# Substitutions in a minibinder against a DUF4268 domain protein

The target was a DUF4268 domain-containing protein from an unclassified Boseongicola. Its site combined hydrophobic side chains from strands and a helix with loops offering backbone hydrogen bonds and charged partners.

Target sequence, possibly a single domain: MDIDFDEAVATWLVADGQTLIAPQYPLRIGEDPAAKGPVKWPDILAVRPRDKHIFLCEVTWDKNWKKFGDKIADYREHLDNTRANLNHWLGIGDKEWEISVWYFVPEHPHVAKIRSMRPDDELGLCVTALETITPWNYTWGFRG

Starting 68-residue binder: SDEIIELAVKFLKMFGPQNVPSAPRILVDAFEETGQKEKIVKILEDFSKDFPKYYADFMEAVNYIRSN

Co-folded model of the target and the binder:
């Protein structure tokens, strides 16, 4: 049985009792929130209402790590539309809400490389090593 | 606050309890912060009826609230 790191991350996110998640959420980025438009697919949409923070979570072992910066820049390019769509569909995402991309990646070589990729103050960037969410090499039935 | 309660309810309605496992705990935390015992118990009981597969999860939260 192979480890499902998306599920492990989702379990870790909700463990604080403060975070709502929607796995595989179709994140709309079109100019008209009421219309069917282009979508992005973060691995997990996480919402922490107590401090009004939205996390666009990406869980990846992608060997081509330079794509991470491109994805962050792409989220930043569409940030205003993303806020309007989240507000329309979920009632969140106005400017009182902080939005961050949250990468869950292997410690080496990815964490250090990603931490410098935050484009500006408008889009947050969080990076967590997958080894951290499984600090004892995660043993509840996982192999590997 | 009432915003946290409304958002948790909205997520449960939109995505189902299988995709929002933290919502019962968030509703319990809202009870502890606001004292809105009857409102939050009713919300949880209604969801237990709407999602019988998750009855035990919702009623565990109800039982906690009623004991405190």
């Amino acid at each position: 049985m192979d480890i499902d790191f998306d599920e492990a991350v989702a379990t870790w996110l909700v463990a604080d009792g403060q975070t709502l998640i929607a796995p595989q959420y179709p994140l709309r980025i079109g100019e008209d929130p009421a219309a069917k438009g282009p979508v992005k697919w973060p691995d997990i949409l996480a919402v922490r209402p107590r401090d009004k923070h939205i996390f666009l979570c990406e869980v990846t072992w992608d060997k081509n790590w330079k794509k991470f910066g491109d994805k962050i820049a792409d989220y930043r390019e569409h940030l205003d539309n993303t806020r309007a769509n989240l507000n329309h569909w979920l009632g969140i995402g106005d400017k009182e809400w902080e939005i961050s991309v949250w990468y869950f990646v292997p410690e080496h070589p990815h964490v250090a490389k990603i931490r410098s990729m935050r484009p500006d103050d408008e889009l947050g960037l969080c990076v967590t090593a997958l080894e951290t969410i499984t600090p004892w090499n995660y043993t509840w039935g996982f192999r590997g | 606050s009432d915003e946290i309660i409304e958002l948790a309810v909205k997520f449960l309605k939109m995505f189902g309890p299988q995709n929002v496992p933290s919502a019962p705990r968030i509703l319990v935390d809202a009870f502890e912060e606001t004292g809105q015992k009857e409102k939050i118990v009713k919300i949880l009981e209604d969801f237990s009826k709407d999602f019988p597969k998750y009855y035990a999860d919702f009623m565990e939260a109800v039982n906690y609230i009623r004991s405190n």

All structures and binding effects described here were computed, not measured.

Residues belong to the binder unless marked as the target's. Initially, helix 1 laid I4, L7, F11, M14 and F15 across target L20, A22, Y25, V47, P49, L90 and I92. Helix 2 followed the target stretch from V14 to P23.

## Mutant 1

F to V at position 11, S to W at position 22 and R to W at position 25 gave a binder predicted to be far looser than the starting design. No reliable complex emerged. Valine may have underfilled the space beside target L20, V47 and L90, or the tryptophans may have crowded target V14, G17 and T19.

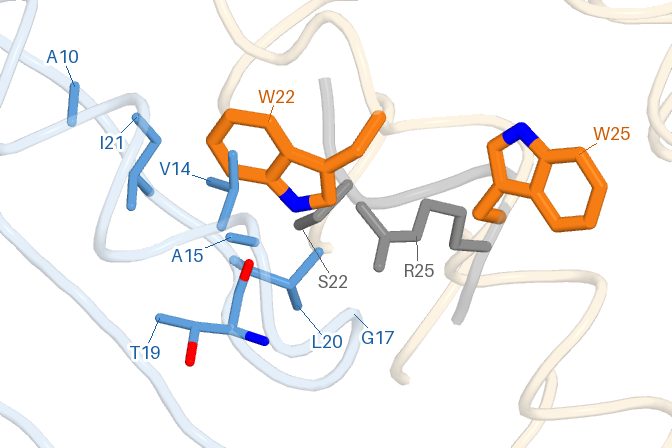
S to W at position 22 and R to W at position 25, overlaid on the earlier pose (old side chains gray, new orange), near target V14, G17 and T19 (blue). Dashes in these pictures mark polar contacts in a single prediction; a bond that most other predictions lack is treated as absent in the text.

## Mutant 2

With M to F at position 14 and E to D at position 33, the mutant was predicted to perform on par with the starting design, which remained the current lead. M14 had touched target L90, and E33 had formed a salt bridge with target R50. Neither replacement held a steady contact, while S22 gained a hydrogen bond to the target V14 backbone. The lost contacts were perhaps dispensable, or offset.

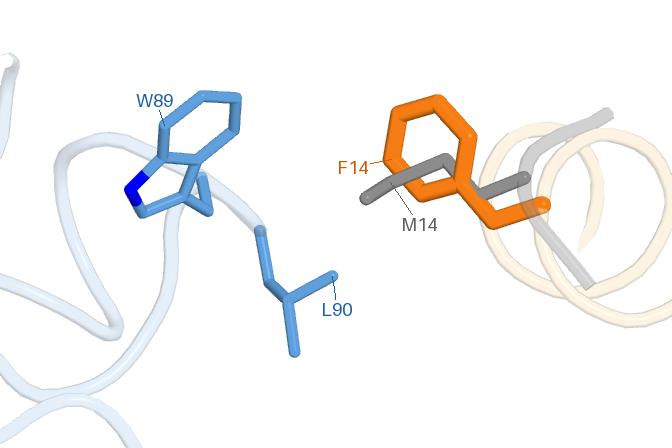
M to F at position 14, beside target W89 and L90.

## Mutant 3

After I to L at position 4, A to G at position 8 and I to F at position 26, predicted affinity was lower than the current lead's. I4 had rested on target P49, I26 had met target Q18 and L20, and A8 had grazed target L20. The mutant's placement was uncertain, so contacts offered no explanation, though glycine can destabilize a helix.

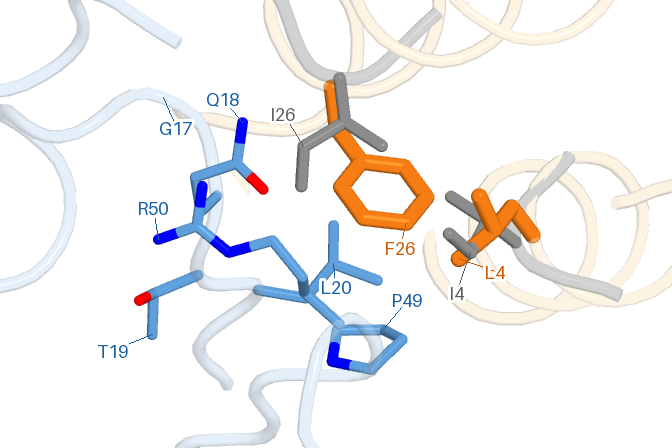
I to F at position 26 and I to L at position 4, near target Q18, L20 and P49.

## Mutant 4

F to I at position 11, N to I at position 19 and I to L at position 26 made modelled binding far looser than the current lead's. The original residues had covered target Q18, L20, P23, V47 and L90, but the mutant could not be placed reliably. Losing the F11 ring was again a possible cause, though not an isolated one.

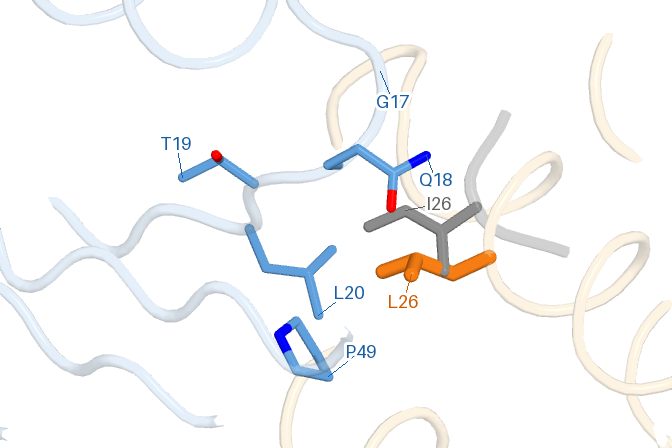
I to L at position 26, near target Q18 and L20.

## Mutant 5

The mutant with K to I at position 10 and E to R at position 33 performed worse than the current lead in the predictions. I10 still touched target L90 but lacked the lysine's hydrogen bond to that residue's backbone. R33 only brushed target Q18 and R50, replacing a salt bridge with a like charge. Either polar loss could have mattered.

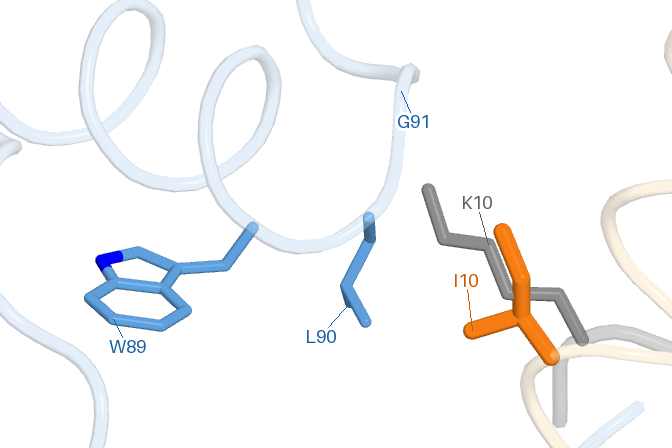
K to I at position 10, beside target W89, L90 and G91.

## Mutant 6

After R to N at position 25 and N to Q at position 68, predicted affinity was higher, and this mutant became the current lead. R25 had simply rested against target G17. N25 kept that contact, hydrogen bonded to the target G17 backbone and target R143, and touched target F142.

The short amide probably suited this loop, whereas Q68 had no steady partner. Elsewhere, contacts with target V14, W97 and W140 appeared, and E33 lost its salt bridge.

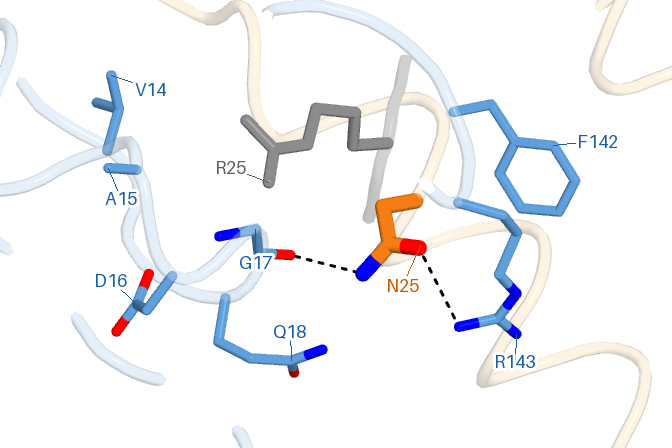
R to N at position 25, near target G17, F142 and R143.

## Mutant 7

I to L at position 4 and A to K at position 61 gave a binder expected to be much looser than the current lead. L4 still met target P49, while K61 lost alanine's faint contact with target F142. The binder shifted, giving up the recently gained contacts with target V14, W97 and W140, which may explain the decline.

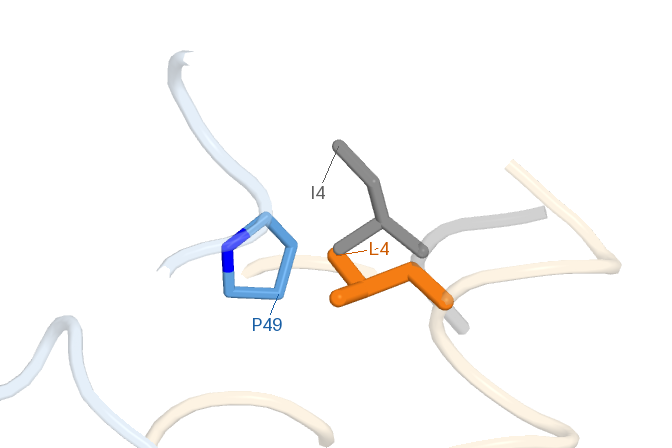
I to L at position 4, beside target P49.

## Mutant 8

With E to D at position 3, N to Y at position 19 and Y to F at position 64, computed performance fell below the current lead's. Y19 and F64 preserved packing against target P23 and F142, respectively. The shorter D3 lost the salt bridge to target K52, L7 left target P49 and W97, and K10 lost its hydrogen bond, suggesting a poorer seat for helix 1.

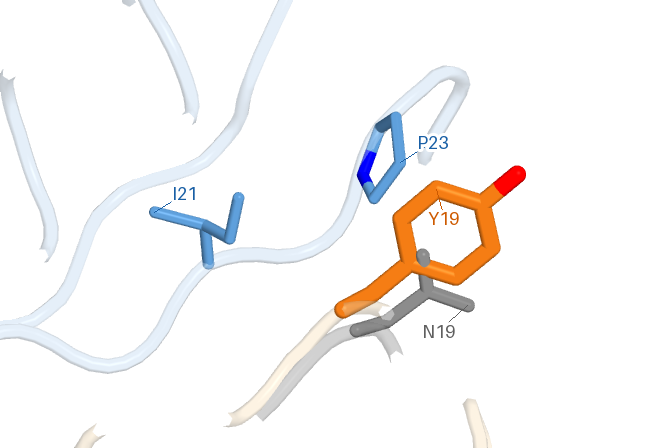
N to Y at position 19, near target I21 and P23.

## Mutant 9

After M to Y at position 14, I to F at position 26 and A to K at position 61, predicted affinity was far below the current lead's. No dependable binding mode was found. All three side chains grew, so crowding near target L90, L20 or F142 was plausible but unconfirmed.

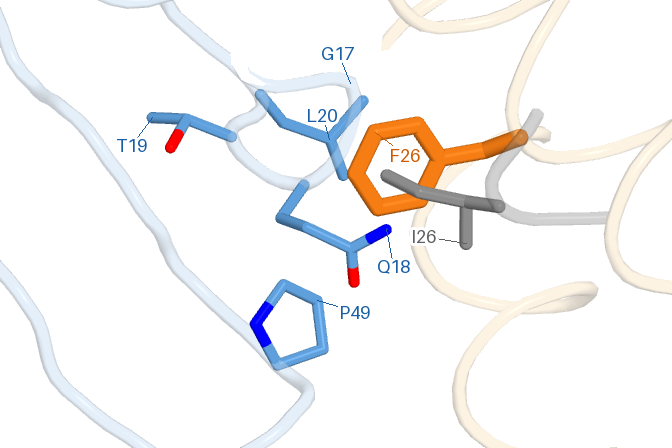
I to F at position 26, near target Q18, L20 and P49.

## Mutant 10

F to W at position 11 and A to L at position 61 left modelled binding far looser than the current lead's. F11 had nestled against target L20, I21 and V47, and A61 had skimmed target F142. Tryptophan may have been too bulky, but no trustworthy complex emerged, and leucine could also have contributed.

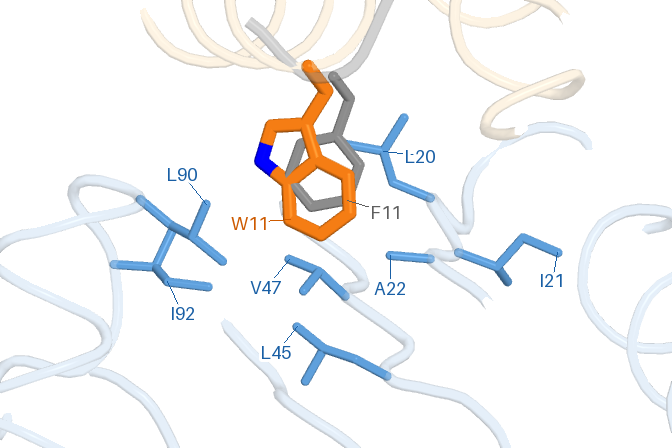
F to W at position 11, among target L20, I21 and V47.

## Mutant 11

The mutant with L to I at position 7 and D to K at position 57 was predicted to perform far better and became the current lead. I7 kept contact with target P49, I92 and W97 but released target L20. N19 now touched target L20 and hydrogen bonded to the target I21 backbone, S22 leaned on target V14, and N25 and Y64 left target F142.

Isoleucine's branching may have let helix 2 settle against the strand. Position 57 had no steady contact before or after, but its charge reversal could also have helped.

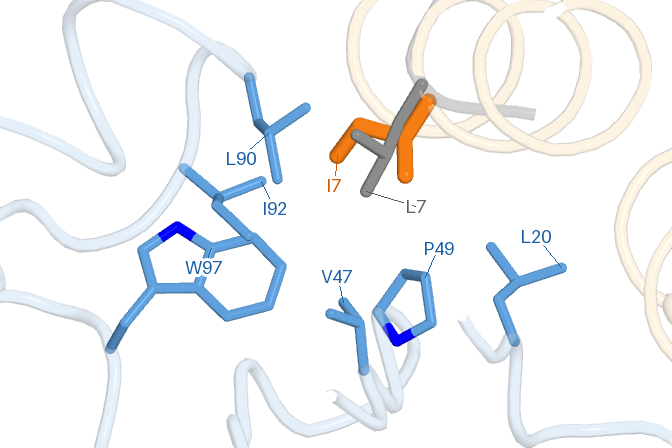
L to I at position 7, among target L20, P49, I92 and W97.

## Mutant 12

After P to F at position 21, S to E at position 22 and I to F at position 26, computed affinity was far lower than the current lead's. S22 had hydrogen bonded to the backbone of target V14, Q18 and T19, whereas E22 merely touched target V14. F21 lost target V14 and N25 lost target G17, while F26 kept isoleucine's partners. Glutamate probably fitted poorly where a small hydroxyl had served.

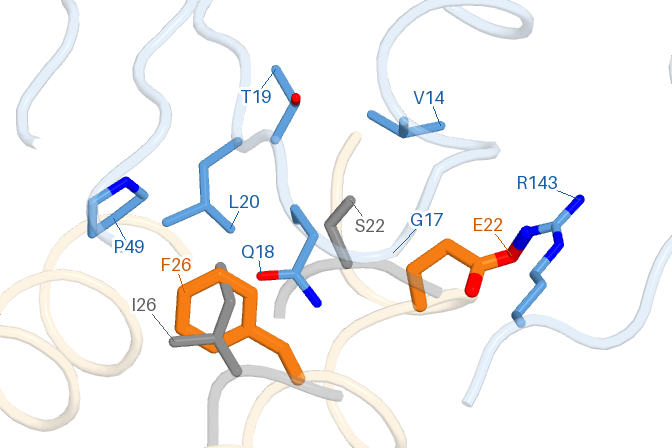
S to E at position 22 and I to F at position 26, near target V14, Q18, T19 and L20.

## Mutant 13

P to A at position 17, Q to L at position 18 and P to N at position 21 gave a binder predicted to be tighter, making it the current lead. Position 17 still lacked a steady contact. L18 met target I21 and P23 as glutamine had, perhaps suiting these nonpolar partners better. N21 replaced proline's packing on target V14 with a hydrogen bond to its backbone.

Meanwhile, K10 moved its hydrogen bond from target L90 to target W89, I7 reached target L90, and E3 traded target K52 for target I92. No single substitution could be credited.

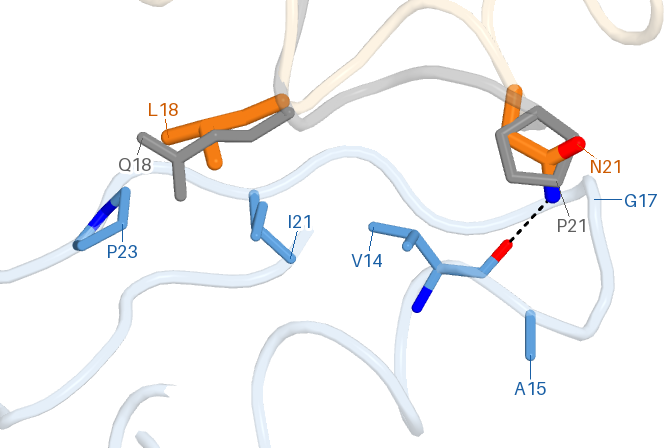
Q to L at position 18 and P to N at position 21, near target V14, I21 and P23.

## Mutant 14

With F to Y at position 11 and S to A at position 22, the mutant was predicted to fare worse than the current lead. Y11 reached target A22 and hydrogen bonded to the target L45 backbone, but left target W89 and L90. The binder's A22 kept serine's packing without its hydrogen bonds. Either loss may have outweighed the new bond.

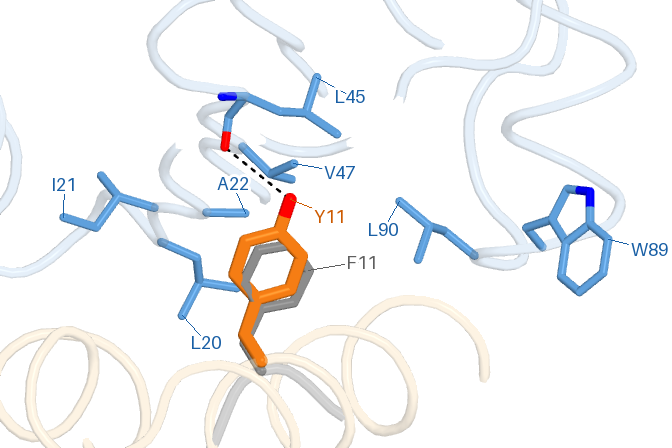
F to Y at position 11, among target L20, L45, W89 and L90.

## Mutant 15

After F to S at position 11 and A to T at position 23, expected affinity dropped far below the current lead's. F11 had spanned target L20, I21, V47, W89 and L90. S11 retained only target L20, which position 23 grazed before and after. K10, M14 and F15 also lost packing against target W89, suggesting that the ring had supported the surrounding cluster.

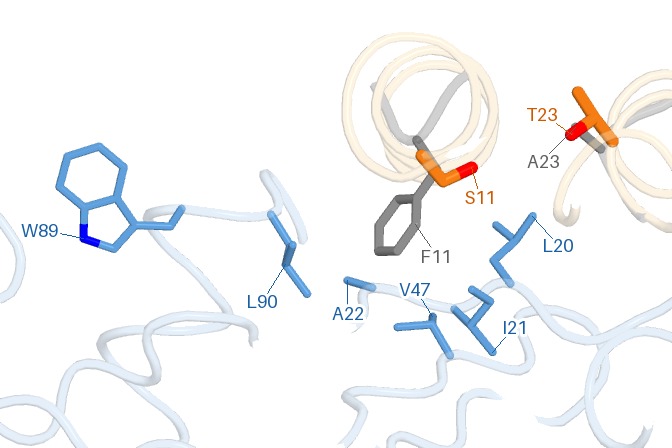
F to S at position 11 and A to T at position 23, near target L20, V47 and W89.

## Mutant 16

A to E at position 8 and F to L at position 11 made predicted binding much looser than the current lead's. L11 kept target L20, V47 and L90 but missed target I21 and W89. E8 met target P49, where alanine had only skimmed target L20. Both the smaller anchor and a charge beside a nonpolar surface were plausible causes.

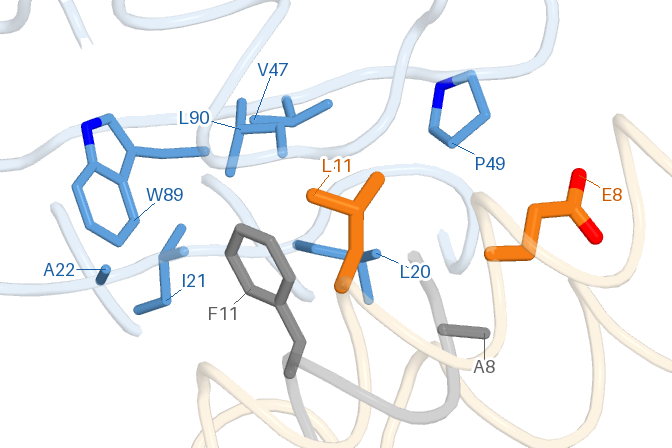
F to L at position 11 and A to E at position 8, near target L20, P49 and W89.

## Mutant 17

After I to V at position 4 and D to E at position 29, predicted affinity was about the same, and the current lead was retained. V4 kept target P49 and added target W97. D29 had scarcely reached target Q18 and R50, whereas the longer E29 formed a hydrogen bond and a salt bridge with them, respectively. Competition from water may have limited their value.

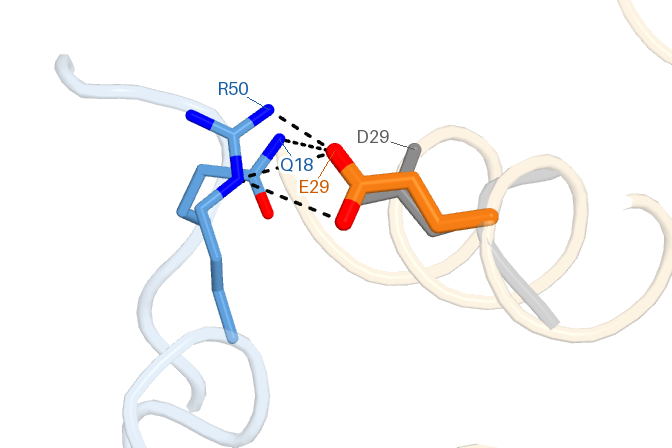
D to E at position 29, beside target Q18 and R50.

## The resulting design

Mutant 13 was the best overall, with predicted binding far better than at the start. It carried N25 and Q68 from mutant 6, I7 and K57 from mutant 11, and its own A17, L18 and N21. Its interface was modelled with confidence.

Final sequence: SDEIIEIAVKFLKMFGALNVNSAPNILVDAFEETGQKEKIVKILEDFSKDFPKYYAKFMEAVNYIRSQ

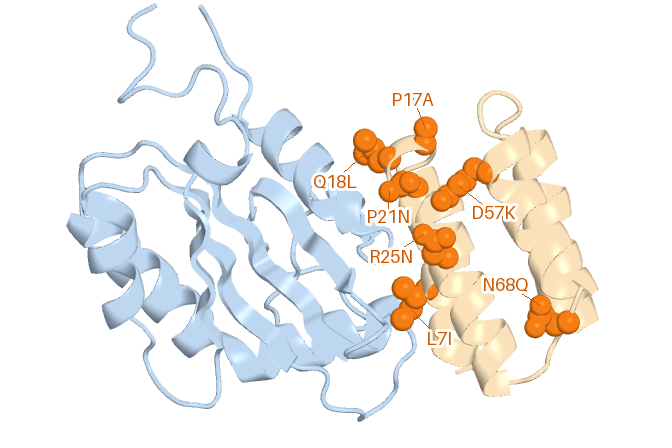
The final complex, with the target pale blue, the binder pale orange and side chains differing from the start as orange spheres.

## What this target wanted from a binder

On helix 1, the predictions favored phenylalanine at position 11, set among target L20, I21, V47, W89 and L90 and flanked by hydrophobic residues at positions 4, 7 and 15. Every mutant replacing F11, whether with a smaller or larger residue, fared worse, although each carried other substitutions.

On helix 2, they favored short polar side chains that could bond to the target backbone between V14 and I21: asparagine at positions 19, 21 and 25, and serine at 22. Aliphatic L18 and I26 bracketed this network.

The predictions disfavored mutants that replaced S22 or I26, put glycine or glutamate at position 8, or enlarged A61, again always in combination with other changes. A salt bridge to target R50 appeared optional.